The starting design is a 63-residue minibinder aimed at a roadblock/LC7 domain-containing protein from Nocardia tengchongensis. It lays one of its own β-strands along a strand of the target, so the two proteins pair edge to edge. The structures here are models, and every effect on binding is a prediction drawn from them, not a measurement.

Target sequence: MQTDYSINNQQPDIVIAAVNTYLSALRRTVPHLLGSIVSAPDGLLIAEDLPDYLEPTAIAALAAAQTALTQRFAITAHGVDLHNVVIHCHRTGAIVIYPIGESASLTMIVTVDAAIDRIHREAQPVLFNLGQLLALPTTPTLYEH

Starting binder sequence: PRVEVDENGIEYIYIPFIDEDGNDVEVKIYYDDENLILYIDIFIYDPDGDVDIIHIEIHFRPR

Predicted starting complex, target first:
């Protein structure tokens, strides 16, 4: 049993720290971005960079439910993949959700002043980097090659 | 739920109902198969006549 605190979770902690760095950089560089989260398909929160008044676990659960439903529709109906979801809340802002490969989602929460086209552009390098980062194995394969 | 037609002749699915808080809700669903975008518009009318609008765009890409 490998359940003590020395179970070598250093790789997951380094991954989460790197994810948080990407989310913080995104908030600093993207105008009108309130914050963002990264979550698993089952709604498990992986990382968040949100203002205190937003509930990260609730947002992660909603993003997972929305993503699962739309992915099922895409596979069943037309042989397409989900690219992104934009939710405009008329008076408050928008929510933009991107799949990160098959293992996670990035959810960005923006104000009404945000330019969605810019959000899409700024998200792309982060999505690529997160996809590479979250695909890393949790076993010690990295130091043998 | 029924099929309606907009001012441009575009068919959409129309779903009216009353939610748990007594708001009149209208959901309009349209799939643009040329651009692979599913549009969902939700109009929430509270009893005082205020309206909230949620506009959802689900963008797909070819597999």
């Amino acid at each position: 049993m490998q359940t003590d605190y020395s179970i070598n979770n250093q790789q997951p902690d380094i991954v989460i720290a790197a994810v948080n760095t990407y989310l913080s950089a995104l908030r600093r560089t993207v105008p009108h971005l309130l914050g963002s989260i990264v979550s698993a398909p089952d709604g498990l929160l992986i990382a968040e960079d949100l203002p205190d008044y937003l509930e990260p676990t609730a947002i992660a659960a909603l993003a997972a439910a929305q993503t699962a439903l739309t992915q099922r529709f895409a596979i069943t109906a037309h042989g397409v993949d989900l690219h992104n979801v934009v939710i405009h809340c008329h008076r408050t802002g928008a929510i933009v959700i991107y799949p990160i490969g098959e293992s996670a989602s990035l959810t960005m929460i923006v104000t009404v002043d945000a330019a969605i086209d810019r959000i899409h552009r700024e998200a792309q390098p982060v999505l690529f980097n997160l996809g590479q980062l979250l695909a890393l194995p949790t076993t010690p394969t990295l130091y043998e090659h | 739920p029924r099929v309606e037609v907009d001012e441009n002749g575009i068919e959409y699915i129309y779903i009216p109902f009353i939610d748990e808080d007594g708001n009149d809700v209208e959901v309009k669903i349209y799939y643009d198969d040329e651009n692979l975008i599913l549009y969902i518009d939700i109009f929430i009318y509270d009893p005082d006549g205020d309206v909230d609008i949620i506009h959802i765009e689900i963008h797909f890409r070819p597999r």

The binder's fifth strand, roughly I53 to R61, does most of the work. Its backbone pairs with the target strand that runs from V80 to C89: I53 bonds with H90 just past the strand's end, H55 with H88, E57 with V86, H59 with H83 and N84, and R61 with D81. Side chains fill in around this ladder. I56 rests against the target's I87, while I58 and F60 reach toward a target helix that offers T70, F73 and A74. At the end of the strand, R63 forms a salt bridge with the target's D81. Each step below replaces one or two binder residues in the current lead, the best design so far.

The first step is E57Q + F60Y, both on the pairing strand. E57 bonds with V86 through its backbone, and F60 sits among F73, A74, V80, D81 and L82 of the target. Against the starting design, the pair is predicted to be equivalent, so the lead does not change. Q57 keeps the backbone bond. Y60 gains a hydrogen bond to the backbone of T70 but loses its contact with F73, a trade that may roughly cancel out.

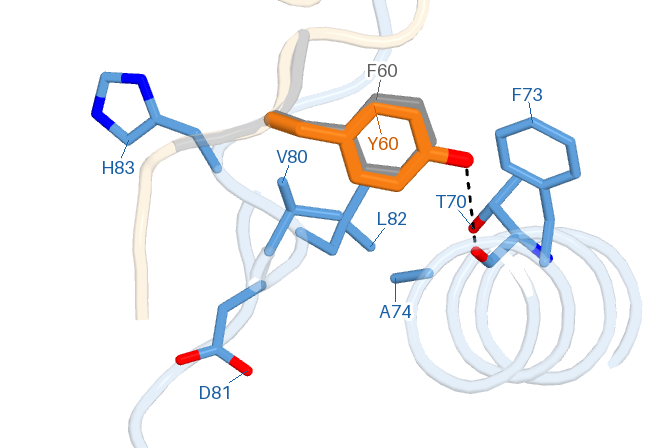
F60Y on the binder, with the old side chain in gray, the new one in orange and target residues including T70, F73 and A74 in blue. Dashes in these pictures mark polar contacts in a single prediction; the discussion ignores those that don't recur across predictions.

The next step is R61K. R61 pairs with D81 through its backbone, lies against D81 and H83, and hydrogen-bonds to H83. In the R61K variant, the interaction with the target is predicted to be preserved, and the lead stays as it was. K61 gives up the hydrogen bond to H83 but keeps the backbone pairing and both packing contacts, which is probably enough.

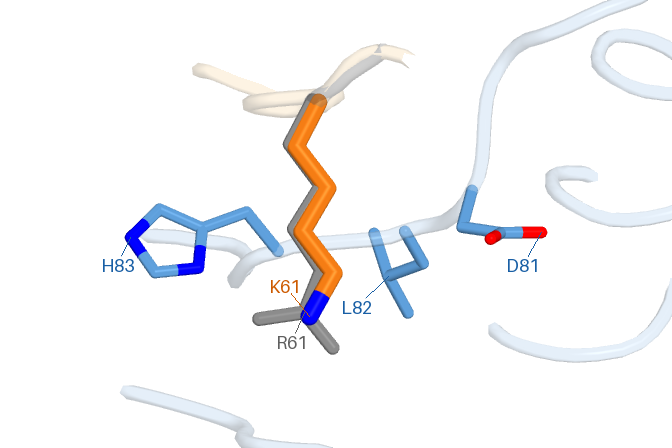
R61K on the binder, beside D81, L82 and H83 of the target.

Now I58Y, a single replacement in the middle of the strand. I58 touches T70 on the target's helix and V85 on its strand. The variant is annotated as affinity-enhancing by the prediction, and Y58 is carried forward in the new lead. Y58 still reaches T70 and V85, and adds contact with L82 and Q66, including a hydrogen bond to Q66. The likely reason is that tyrosine brings both a larger surface and a polar hydroxyl, where isoleucine has only a greasy side chain.

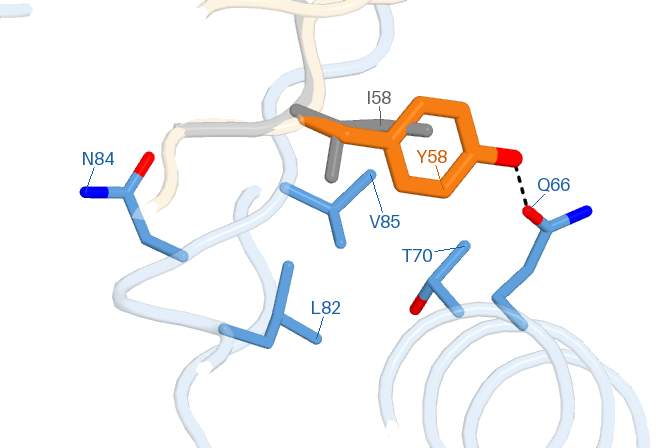
I58Y on the binder, facing Q66, T70, L82 and V85 of the target.

The following step is E34N + F60Y. E34 is in a loop and has no lasting contact with the target, while F60 lies against T70, A74, V80, D81 and L82. The pair likely makes the binder, relative to the current lead, a tighter one, again by prediction, and both replacements are carried forward. N34 now rests against H78, and Y60 keeps all of F60's contacts. Elsewhere, E57 gains contact with H88, while R63 loses a hydrogen bond to the backbone of V80. The new contact at H78 may account for the gain, but the two replacements are not separated here.

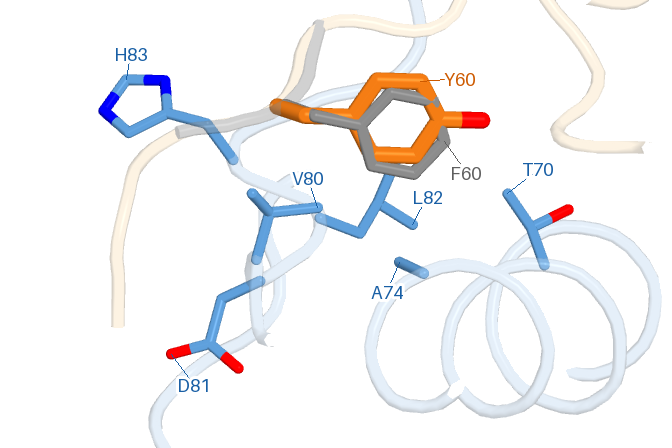
F60Y on the binder, among T70, A74, V80, D81 and L82 of the target.

E57L + P62A comes next. E57 bonds with V86 through its backbone, and its side chain touches and hydrogen-bonds to H88. P62 only grazes G79 and V80. In the modelling, this variant behaves as a compromised binder, so the lead is kept. L57 holds the backbone bond and still touches H88, but the hydrogen bond to H88 is gone. Leucine has no polar group to replace it, which is a plausible cause, though P62A cannot be ruled out as a contributor. Nearby, H55 loses its packing against H88, and H59 gains a hydrogen bond to N84.

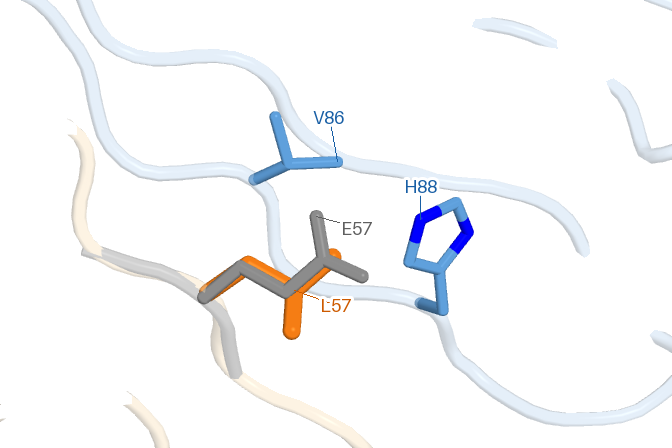
E57L on the binder, next to V86 and H88 of the target.

The next step removes two hydroxyls with Y58F + Y60F. Y58 hydrogen-bonds to Q66 and lies against T70, L82 and V85; Y60 touches T70, A74, V80, D81 and L82. Against the current lead, the pair is predicted to be weaker, by a wide margin, and it is dropped. Both phenylalanines cover much the same ground as before, but the hydrogen bond to Q66 is lost, and so is E57's contact with H88. Losing a polar partner for Q66 is the likeliest visible cause.

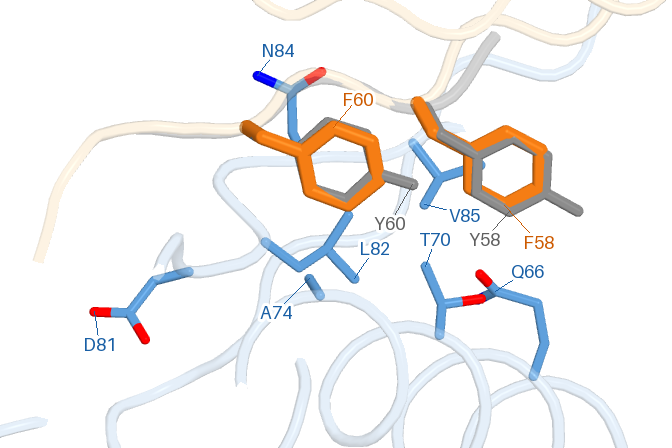
Y58F and Y60F on the binder, with Q66, T70, A74, L82 and V85 of the target.

R61N returns to the end of the strand. In the current lead, R61 pairs with D81 through its backbone and lies against H83. In this variant, the interaction with the target is predicted to be preserved, and the lead stands. N61 keeps the pairing and touches both D81 and H83. The surroundings shift: I37 gains contact with L69, Y60 loses T70, and R63 loses its backbone bond and packing at G79. Since the pairing survives without the positive charge, the backbone may matter more than the side chain here.

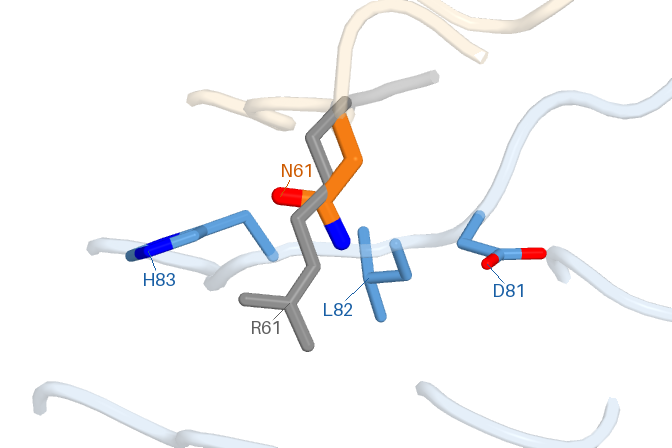
R61N on the binder, beside D81, L82 and H83 of the target.

L36K + I56Y changes two greasy residues. L36, in a loop, nestles against F73, A74 and A77 of the target, and I56 covers I87. The variant is annotated as strongly affinity-lowering by the prediction and is not kept. The model cannot settle on how it docks, so there are no new contacts to read. A charged lysine suits the nonpolar patch around F73 and A74 poorly, which may be part of the trouble, but I56Y could be equally responsible.

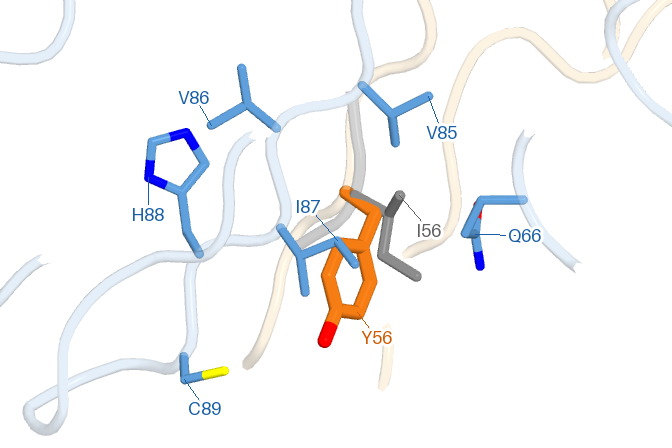
I56Y on the binder, laid onto the earlier design's pose near V86, I87 and H88 of the target.

Next is N34R + Y60F. N34 touches H78, and Y60 sits among T70, A74, V80, D81 and L82. The pair likely makes the binder, relative to the current lead, a much looser one, by prediction, and it is set aside. R34 no longer holds a steady contact with the target, and E57 loses H88, while F60 keeps everything Y60 touched. The lost contact at H78 may contribute, but these modest changes do not fully explain so large a drop.

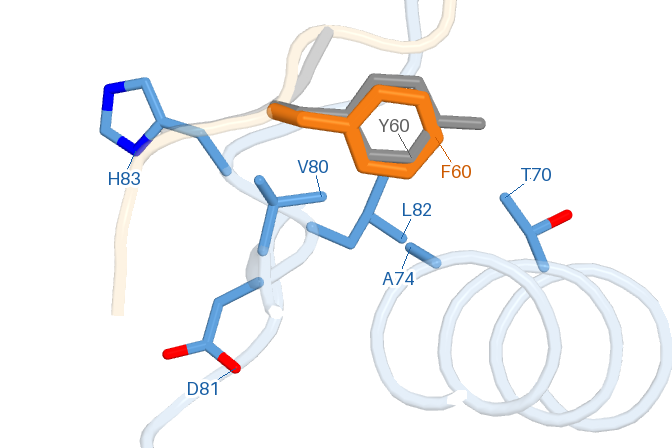
Y60F on the binder, among T70, A74, V80, D81 and L82 of the target.

N34L + E57H follows. N34 again lies against H78, while E57 bonds with V86 through its backbone and with H88 through its side chain. In the modelling, this variant behaves as a badly compromised binder, and the lead remains. Its docked position is too uncertain to give reliable contacts. One plausible factor is that histidine removes the negative charge that faces H88, though N34L may matter as much.

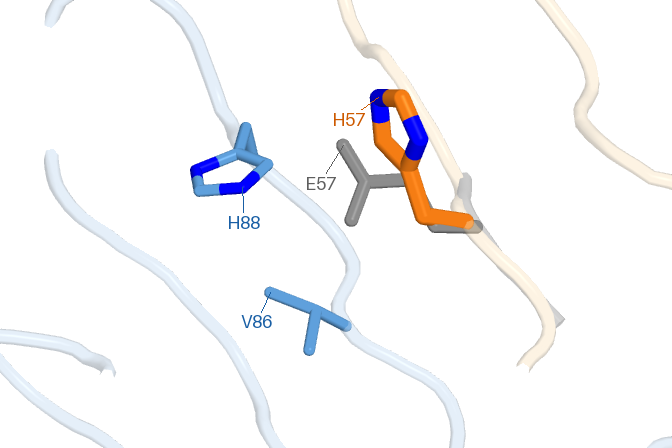
E57H on the binder, next to V86 and H88 of the target.

N35D + I53Q moves to the other end of the strand. N35 merely brushes F73, and I53 pairs with H90 through its backbone while its side chain covers the same residue. Against the current lead, the pair is predicted to be equivalent, and nothing is carried forward. D35 still brushes F73. Q53 loses its packing on H90 but keeps the backbone pairing, which probably carries most of the value here.

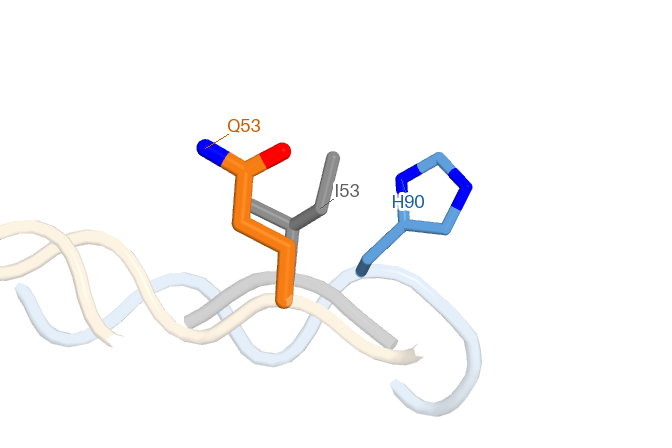
I53Q on the binder, opposite H90 of the target.

L38E + Y39F sits on the binder's fourth strand. In the current lead, neither residue has a steady contact with the target. In this variant, the interaction with the target is predicted to be strengthened, and both replacements are carried forward. E38 and F39 do not touch the target either, and the one listed change at the interface is a loss, R63's backbone bond with G79. The contacts do not explain the gain.

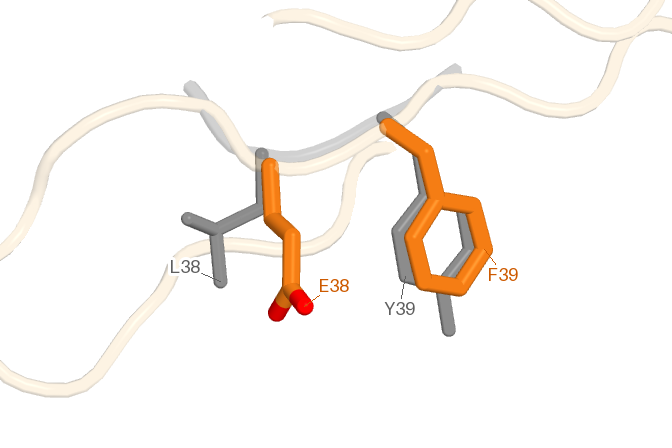
L38E and Y39F on the binder, with no target residue close enough to be drawn.

H59Y + R61Y puts two aromatic rings on the pairing strand. H59 pairs with H83 and N84 through its backbone and lies against N84; R61 pairs with D81 and touches H83. The variant is annotated as affinity-lowering by the prediction, so the lead holds. All the backbone pairing remains, and the new rings even add contacts, Y59 with V86 and Y61 with D81 and L82. But Y58 loses L82, Y60 loses T70 and R63 loses I75. The bulk of the new rings may be disturbing their neighbors.

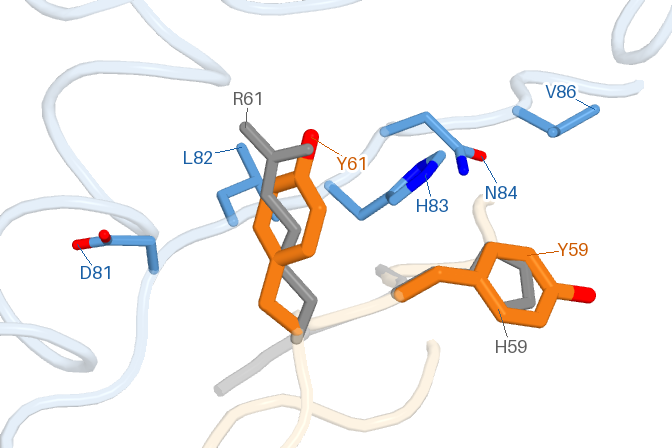
H59Y and R61Y on the binder, with D81, H83, N84 and V86 of the target.

I53V + Y58I is next. I53 pairs with H90 and covers it, while Y58 hydrogen-bonds to Q66 and touches T70, L82 and V85. The pair likely makes the binder, relative to the current lead, a much looser one, by prediction, and it is rejected. V53 keeps both of I53's contacts. I58 keeps T70 and V85 but loses L82 and the bond to Q66, and Y60 loses T70, D81 and L82. Isoleucine cannot hydrogen-bond through its side chain, so the loss at Q66 is the likeliest cause.

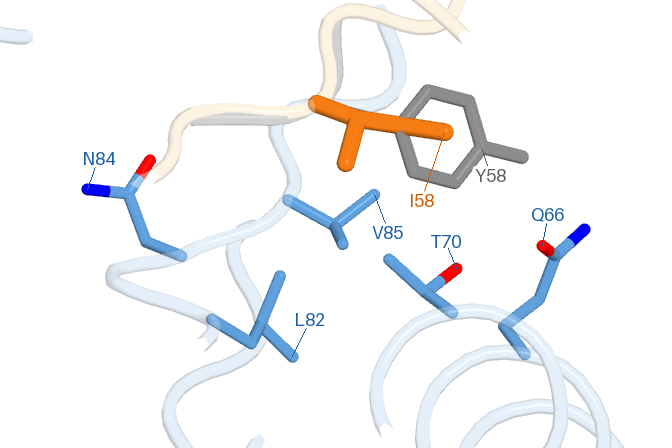
Y58I on the binder, facing Q66, T70, L82 and V85 of the target.

Then E57R + Y60F. E57 pairs with V86 and lies against H88; Y60 has its usual neighbors, T70, A74, V80, D81 and L82. In the modelling, this variant behaves as a badly compromised binder, and the lead is unchanged. No dependable docked arrangement emerges, so the new contacts are unknown. Turning a negative side chain positive beside H88 may be unfavorable, but Y60F shares the blame.

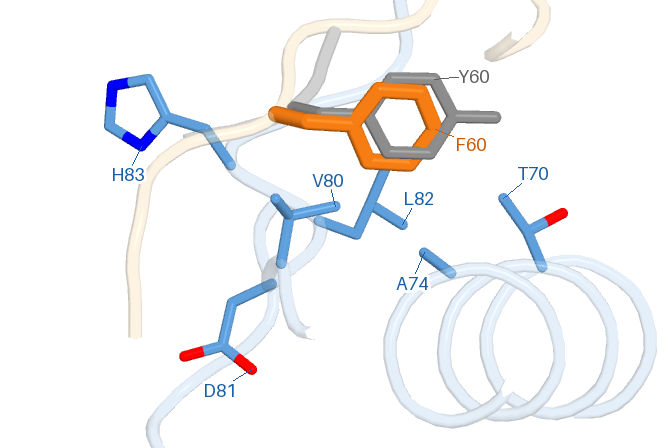
Y60F on the binder, among T70, A74, V80, D81 and L82 of the target.

N34Y is a single replacement in the loop. N34 touches H78 and also hydrogen-bonds to it through its own backbone. Against the current lead, the variant is predicted to be equivalent, so N34 stays. Y34 keeps both contacts. A bond made by the backbone need not depend on the side chain, which likely explains the tolerance.

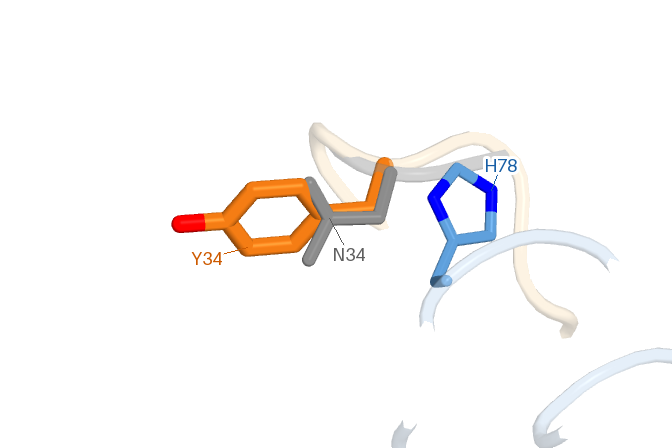
N34Y on the binder, beside H78 of the target.

I54T + Y60F comes after that. I54 only skims I87 and H88, and Y60 again lies against T70, A74, V80, D81 and L82. In this variant, the interaction with the target is predicted to be weakened, and the lead is kept. T54 skims the same two residues and F60 touches the same five, so the contacts do not show why.

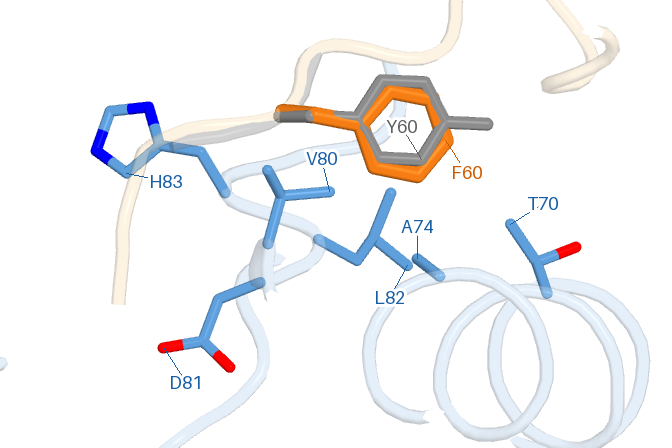
Y60F on the binder, among T70, A74, V80, D81 and L82 of the target.

The overall best is therefore the lead that emerged with L38E + Y39F. It carries E34N, L38E, Y39F, I58Y and F60Y, and is predicted to bind far better than the starting design.

Final binder sequence: PRVEVDENGIEYIYIPFIDEDGNDVEVKIYYDDNNLIEFIDIFIYDPDGDVDIIHIEYHYRPR

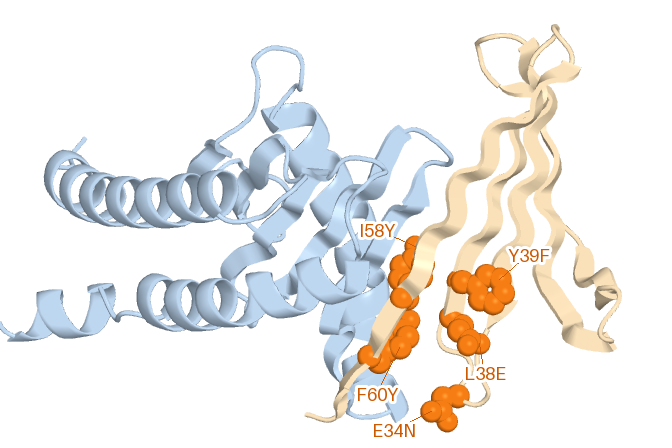
The whole final complex, with the target in pale blue, the binder in pale orange and the side chains that differ from the start as orange spheres.

What does this target want from a binder? Above all, the predictions favor a strand that pairs along the target's V80 to C89 edge. Position 58 has the clearest lesson: a tyrosine that reaches Q66 while covering T70, L82 and V85. I58Y helps on its own, and both pairs that remove the tyrosine fall far behind.

Position 60 needs a large aromatic ring against T70, A74, V80 and L82. Tyrosine is the safer choice, since every pair that returns it to phenylalanine does worse, but its hydroxyl is never tested alone. At position 57, glutamate suits H88. Glutamine is tolerated in a neutral pair, whereas leucine, histidine and arginine all appear in losing ones.

Greasy side chains at 36 and 56 fit the surfaces around F73 and I87, and the one pair that makes both more polar fares badly. In the loop, asparagine or tyrosine at 34 keeps contact with H78, while arginine and leucine appear only in pairs that do much worse. Position 61 accepts lysine or asparagine as long as the backbone pairing with D81 holds, but crowding 59 and 61 with two tyrosines is best avoided. R63, never varied, keeps its salt bridge with D81 and is worth leaving alone. The gain from changing 38 and 39 is a useful caution: a replacement can improve the prediction without touching the target, for reasons the contacts do not reveal.